Target, an AraC/XylS-type helix-turn-helix domain protein from Paenibacillus: MTANHLSYVFKTQLGVTIHNYLKHVRIEQAKLRIFQGSQNLTEIAEDVGFSSIHLFSRTFKANVGVMPSKFAAIDSTSINK

Starting antibody Fv: VH: EVQLQQSGAELVKPGSSVKISCKTSGDFSTFYIMNWVKQSHGKSLEWIGNIDVGSGDTRYNQKFKGKATLTVDKSSSTAYIQLNSLTSEDSAVYYCARSASGPFSSILAFFSYWGQGTTLTVSS VL: DIVMTQSPASLSASVGDTVTITCRASEFIRKRLTWYQQKQGGSPQLLVYAANILADAVPSRFSGSGSGTQFSLKINRLQPEDFGTYYCQHDKDGLTAFGGGTKLEIK

Folding the sequences together gives this model.
Amino acid sequence: MTANHLSYVFKTQLGVTIHNYLKHVRIEQAKLRIFQGSQNLTEIAEDVGFSSIHLFSRTFKANVGVMPSKFAAIDSTSINK
Amino acid sequence: EVQLQQSGAELVKPGSSVKISCKTSGDFSTFYIMNWVKQSHGKSLEWIGNIDVGSGDTRYNQKFKGKATLTVDKSSSTAYIQLNSLTSEDSAVYYCARSASGPFSSILAFFSYWGQGTTLTVSS
Amino acid sequence: DIVMTQSPASLSASVGDTVTITCRASEFIRKRLTWYQQKQGGSPQLLVYAANILADAVPSRFSGSGSGTQFSLKINRLQPEDFGTYYCQHDKDGLTAFGGGTKLEIK
Repeated sequence: MTANHLSYVFKTQLGVTIHNYLKHVRIEQAKLRIFQGSQNLTEIAEDVGFSSIHLFSRTFKANVGVMPSKFAAIDSTSINK
Repeated sequence: EVQLQQSGAELVKPGSSVKISCKTSGDFSTFYIMNWVKQSHGKSLEWIGNIDVGSGDTRYNQKFKGKATLTVDKSSSTAYIQLNSLTSEDSAVYYCARSASGPFSSILAFFSYWGQGTTLTVSS
Repeated sequence: DIVMTQSPASLSASVGDTVTITCRASEFIRKRLTWYQQKQGGSPQLLVYAANILADAVPSRFSGSGSGTQFSLKINRLQPEDFGTYYCQHDKDGLTAFGGGTKLEIK
């Protein structure tokens, strides 16, 4: 099975590309790690699978709407119940 | 860079329906929430509702139930609002605006990306 | 339904002034409060979220404050580009509503 065939099957079965699904999973994992508070943003970017902090930041902003550092500034106790 | 491009201005007669589109370009995430906002001339912003592009789940302001229907086409990264049974009170600028989706959507409900607006004029 | 009340509805000020705009929620919303700026002819733009966090590229002369039901947006040393209309927004319980807006005009 070729990579192009796998990508086609994935898109037709799930309605999204493999690339976009992976991007989503990585960003969701990054949000979790930011709220856990035990890692810096460079560590988070590496651990969730981004090849550079720059790619991480751009992808994060595109999906979340603000830079990772601005998201990290949220005090989760003041927002959550 | 994420950009939202809305369809052009509409001039329609009372009683008709209209469908306004909002296309996302740039980084092509398919996992976001599209919100729709009405702004009447000289009036504040009114939230109409939203749709989770990934799941198709919708939520509506009670005021707009029966008036508005929200849909998406994931393959074209396009969200739609259909407005039915139009009256002059539906004349307004309509915006699409994105917010984040996923488990943290309840804390990221701010609208970071806005379309340019679509002017709807309902005139007899 | 949570009602957002902004005051004043309009405000005249000069370049260099400091102004404060308020927003009151009818129910407790913690810090689930966002501010948008809309310049004439444009779309709303994200300005402040979580009551006090500045969005990307927003000048530090803007500051948001408040929690619970009482919120403020302060603008120090007004610049010509700051004139326009400001809206607050809550996002509690998966619903959202905007305040009525505050139009900031040149005196």

The site spans helical residues around His24, Lys31 and Ala62, the Gly65–Met67 loop, and the C-terminal tail around Ile79. Binder residues are prefixed H: (heavy) or L: (light) and numbered sequentially along each chain; unprefixed residues are the target's. Every structure and binding outcome here is computed, not measured.

## Variant 1

What is the predicted binding consequence of H:serine 112 to lysine with L:arginine 32 to histidine?

Decline, and a large one. H:Ser112 originally rests against Gly65, and L:Arg32 hydrogen-bonds to the Ile79 backbone. The variant cannot be placed reliably on the target. Lysine may crowd the loop, but the two effects cannot be separated.

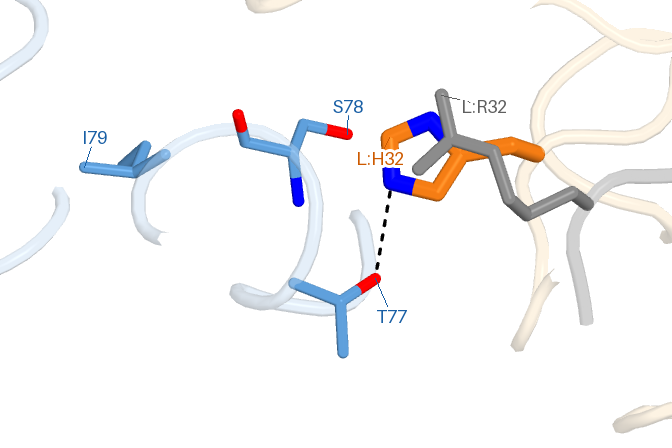
L:arginine 32 (gray) to histidine (orange), with the target's Thr77, Ser78 and Ile79 (blue). The close-ups each come from a single predicted structure, whose polar contacts are dashed; only those that persist from model to model count as bonds in the text.

## Variant 2

Do H:arginine 98 to isoleucine and H:alanine 100 to serine give a poorer predicted binder than the best design so far?

No, a roughly equivalent one. Position 98 gives up its hydrogen bond to the Ala62 backbone, while the new serine hydroxyl bonds to Lys31 and the Asn63 backbone. Two other hydrogen bonds disappear, so gains and losses may cancel.

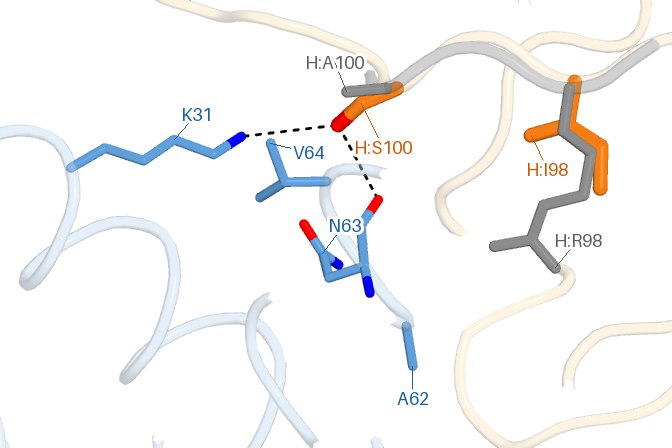
H:arginine 98 to isoleucine and H:alanine 100 to serine, with Lys31, Ala62, Asn63 and Val64.

## Variant 3

Do H:phenylalanine 31 to glutamine and L:isoleucine 53 to leucine strengthen or weaken the modelled complex?

Neither. The CDR-H1 phenylalanine covers Val16, Tyr21 and His24, whereas glutamine keeps only His24. Leucine lies against Ala73 and Ile74 as isoleucine does. The contacts do not explain why losing the ring costs so little.

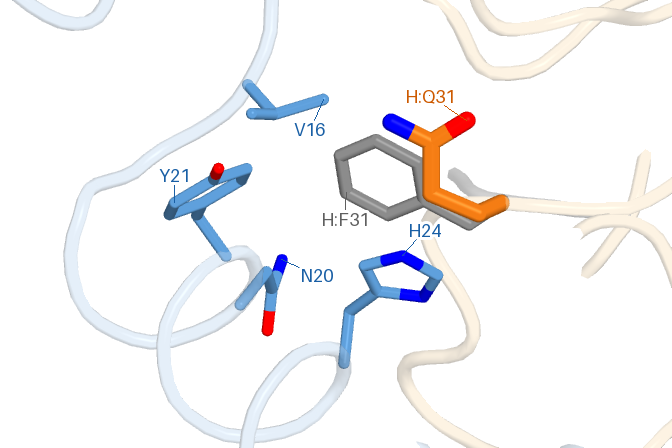
H:phenylalanine 31 to glutamine, with Val16, Asn20, Tyr21 and His24.

## Variant 4

Is H:threonine 30 to proline expected to increase affinity?

No; little change is expected. Threonine only grazes Val16 and Asn20. Proline's nonpolar ring settles against both, apparently too small a gain to matter.

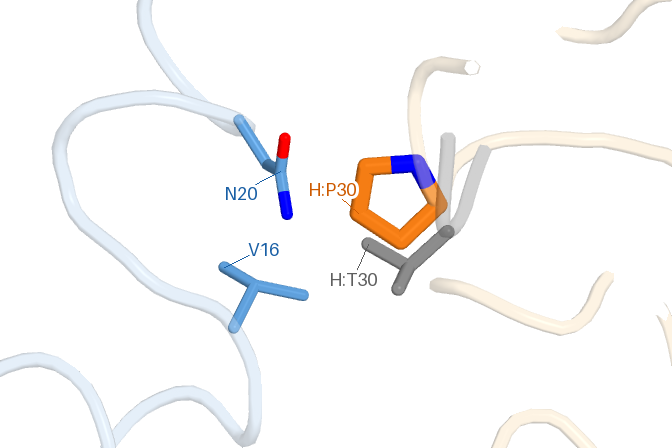
H:threonine 30 to proline, with Val16 and Asn20.

## Variant 5

Does H:isoleucine 107 to alanine raise, lower or preserve predicted binding?

It preserves it. This CDR-H3 isoleucine leans on Ile79, which alanine hardly reaches, suggesting that this hydrophobic contact contributes little.

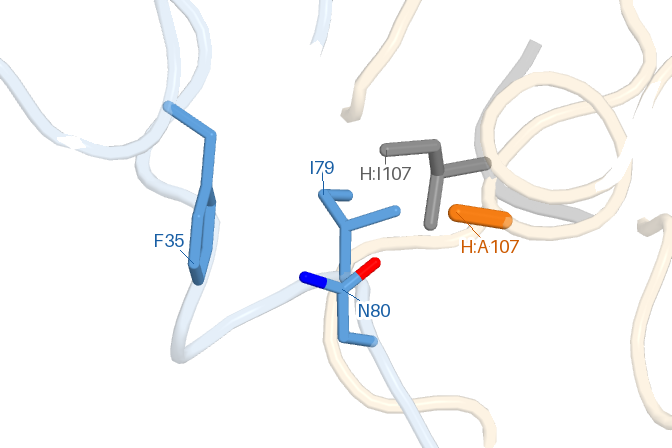
H:isoleucine 107 to alanine, with Phe35, Ile79 and Asn80.

## Variant 6

What verdict describes the predicted effect of H:arginine 98 to glutamate with H:serine 101 to glycine?

Decline, a steep one. The original residues hydrogen-bond to the Ala62 backbone and to Lys31, and the variant has no dependable docked structure. Variant 2 loses both bonds harmlessly, so a negative charge near backbone carbonyls, or a loop loosened by glycine, is a likelier cause.

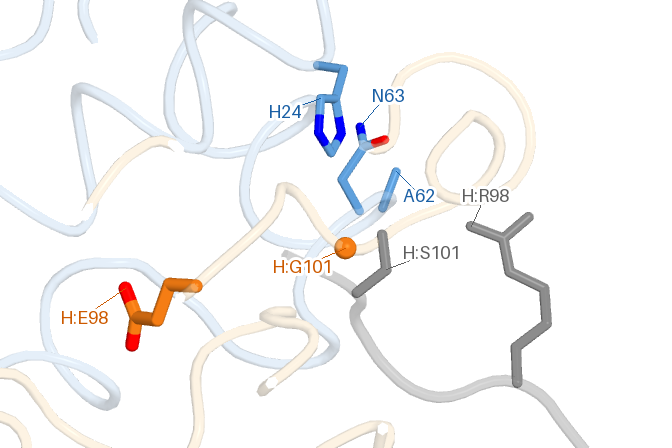
H:arginine 98 to glutamate and H:serine 101 to glycine, with His24, Ala62 and Asn63.

## Variant 7

Is predicted binding poorer with H:phenylalanine 104 to tyrosine and L:arginine 32 to isoleucine?

No, it is about equal. Tyrosine keeps the ring against Lys31, Leu32 and Phe35. Isoleucine drops the bond to the Ile79 backbone, and its neighbors lose packing on Ser78. That bond looks dispensable, which casts suspicion on the lysine in variant 1.

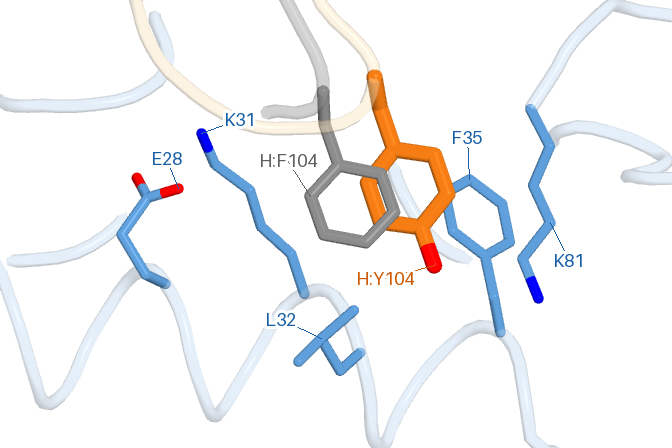
H:phenylalanine 104 to tyrosine, with Glu28, Lys31, Leu32, Phe35 and Lys81.

## Variant 8

Do H:serine 29 to arginine and H:glycine 102 to valine strengthen or weaken the predicted complex?

They do neither. Serine's hydrogen bond to Asn63 and glycine's faint touch on Glu28 vanish, and neither replacement engages the target steadily. H:Phe28 gains packing on Ile27, Thr59 and Ala62, perhaps compensating.

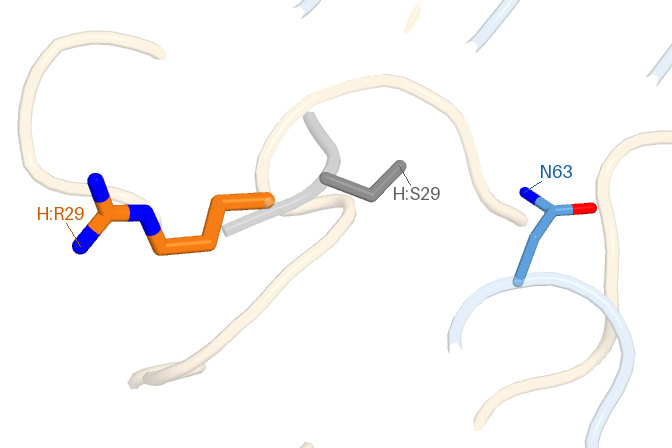
H:serine 29 to arginine, with Asn63.

## Variant 9

Should L:arginine 30 to leucine increase predicted affinity?

No; it stays about level. This CDR-L1 arginine hydrogen-bonds to the backbones of Thr77, Asn80 and Lys81. Leucine instead lies against Ile79, Asn80 and Lys81, so the tail seems to accept nonpolar contact as readily.

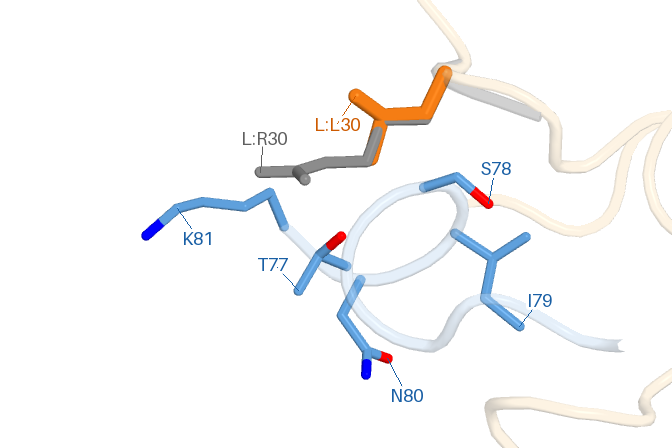
L:arginine 30 to leucine, with the tail from Thr77 to Lys81.

## Variant 10

Do H:glycine 54 to alanine and H:arginine 98 to tryptophan raise, lower or preserve computed binding?

They raise it, and this becomes the best design so far. Tryptophan trades the Ala62 backbone bond for broad contact with Asn63, Val64 and Gly65, plausibly suiting this uncharged patch. H:Ala100 also gains Val64, and H:Phe104 gains Phe71. Position 54, in CDR-H2, has no stable target contact either way, though an indirect contribution remains possible.

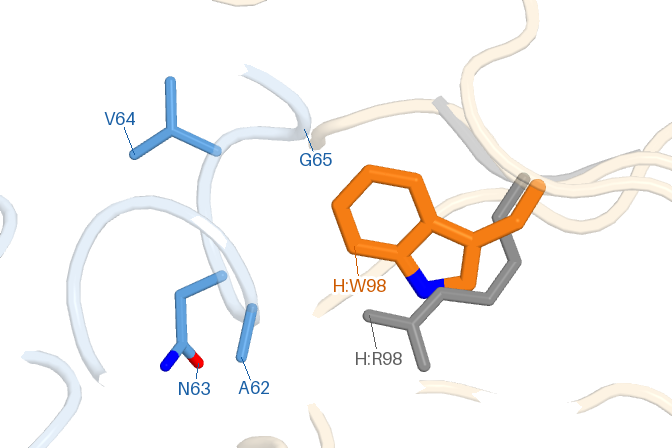
H:arginine 98 to tryptophan, with Ala62, Asn63, Val64 and Gly65.

## Variant 11

What do H:leucine 108 to isoleucine and H:tyrosine 113 to tryptophan do to predicted binding?

Decline, relative to variant 10. Position 108 leaves Val64 and Phe71 for Ile74. Tryptophan touches Lys61 and Gly65 but loses tyrosine's hydrogen bond to the Lys61 backbone. The salt bridge from H:Asp27 to Lys23 also breaks. Either substitution could be responsible.

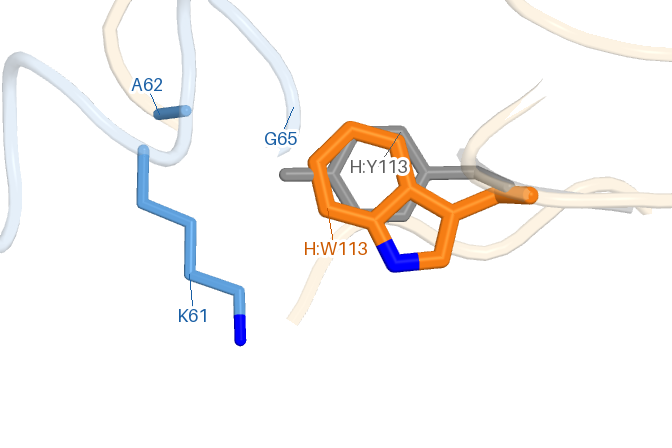
H:tyrosine 113 to tryptophan, with Lys61, Ala62 and Gly65.

## Variant 12

Do H:threonine 30 to isoleucine and L:tyrosine 49 to isoleucine make a poorer predicted binder than variant 10?

No, a better one, and both are carried forward. H:Ile30 turns a glancing contact with Val16 into packing. At framework position 49, isoleucine keeps Val66 and Ile74 but gives up Lys70, including a backbone hydrogen bond, and L:Ala50 now reaches Ile74. Matching aliphatic side chains to hydrophobic surfaces may explain the gain, though neither substitution is tested alone.

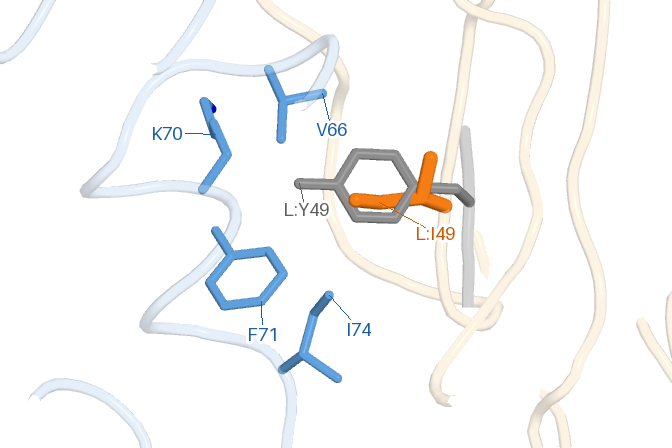
L:tyrosine 49 to isoleucine, with Val66, Lys70, Phe71 and Ile74.

## Variant 13

Does H:tryptophan 98 to valine strengthen or weaken the modelled complex?

It strengthens it, displacing variant 12 as the best design so far. Tryptophan spans Ala62 to Gly65, while valine makes no lasting target contact. Meanwhile H:Phe28 gains His24 and Ile27, and H:Asp27 gains Asn20, although hydrogen bonds to Asn63 and Gly65 are lost. Less bulk may let CDR-H1 seat better. Isoleucine brings no gain in variant 2, however, so the benefit may depend on the surrounding substitutions.

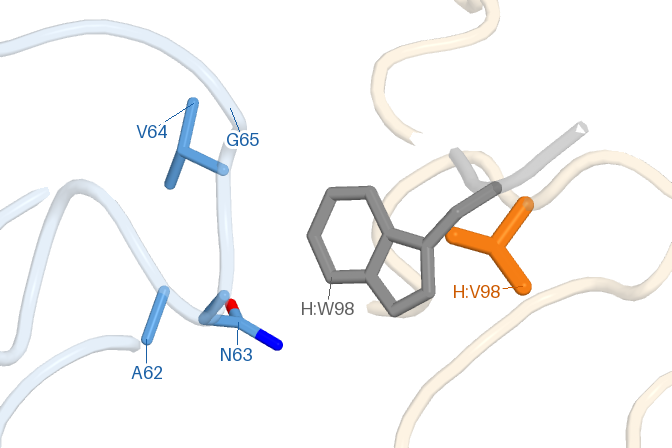
H:tryptophan 98 to valine, with Ala62, Asn63, Val64 and Gly65.

## Variant 14

Is H:phenylalanine 104 to leucine expected to increase affinity over variant 13?

No; about the same affinity is expected. Leucine keeps Lys31 but loses Leu32, suggesting that an aromatic ring is optional here.

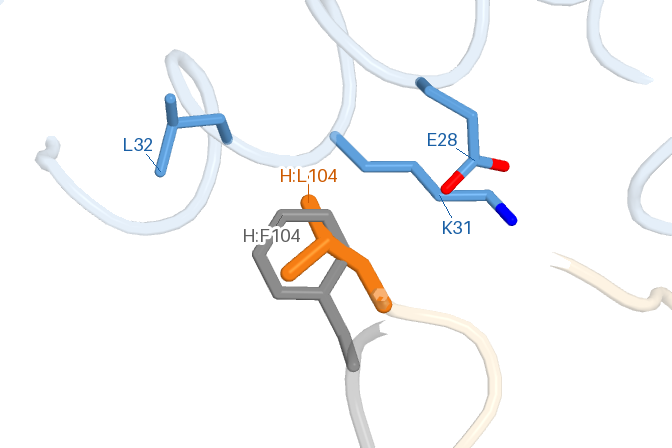
H:phenylalanine 104 to leucine, with Glu28, Lys31 and Leu32.

## Variant 15

Does H:tyrosine 113 to isoleucine raise, lower or preserve predicted binding?

It lowers it relative to variant 13. Tyrosine bonds to the Lys61 backbone and lies against Ala62 and Gly65; shorter, nonpolar isoleucine holds none of these. H:Val2 also loses Ala62, and H:Phe28 loses Ile27. Tryptophan in variant 11 forfeits the same hydrogen bond, so tyrosine's reach and hydroxyl probably matter together.

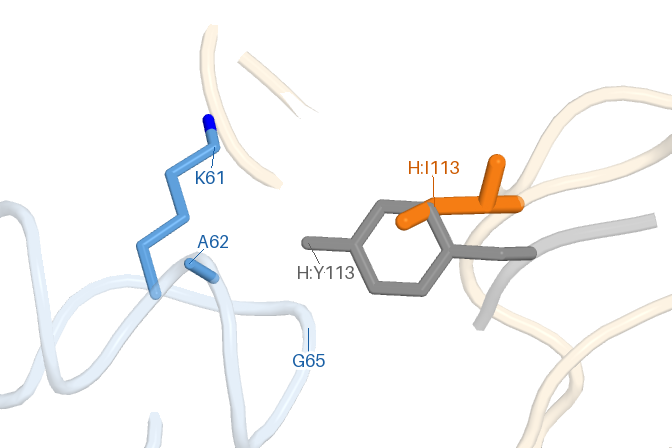
H:tyrosine 113 to isoleucine, with Lys61, Ala62 and Gly65.

## What the target wants

The best design overall is variant 13: VH: EVQLQQSGAELVKPGSSVKISCKTSGDFSIFYIMNWVKQSHGKSLEWIGNIDVASGDTRYNQKFKGKATLTVDKSSSTAYIQLNSLTSEDSAVYYCAVSASGPFSSILAFFSYWGQGTTLTVSS VL: DIVMTQSPASLSASVGDTVTITCRASEFIRKRLTWYQQKQGGSPQLLVIAANILADAVPSRFSGSGSGTQFSLKINRLQPEDFGTYYCQHDKDGLTAFGGGTKLEIK

It carries H:Ile30, H:Ala54, H:Val98 and L:Ile49, and is predicted to bind far better than the start, with a confidently modelled interface.

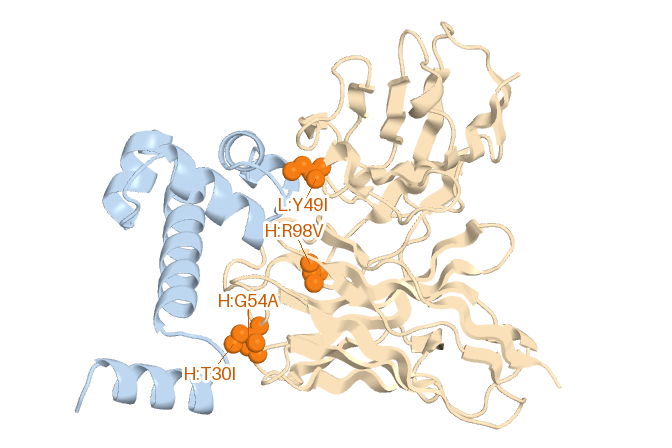
The final complex, with the target pale blue, the binder pale orange and side chains that differ from the start as orange spheres.

The predictions favor tyrosine at H:113, anchored to the Lys61 backbone, and a compact nonpolar residue at H:98, with H:Phe28 seated against His24 and Ile27. They favor, as a pair, isoleucines at H:30 against Val16 and at L:49 against Val66 and Ile74. The final model also retains salt bridges from H:Asp27 to Lys23 and L:Asp56 to Lys61, and H:Phe110 against Val64 and Val66, none tested directly. Positions H:104, H:107 and L:30 appear tolerant.

The predictions argue against replacing H:Tyr113. They also disfavor lysine at H:112 combined with histidine at L:32, and glutamate at H:98 combined with glycine at H:101, which suggests keeping new charges away from the Ala62–Gly65 stretch.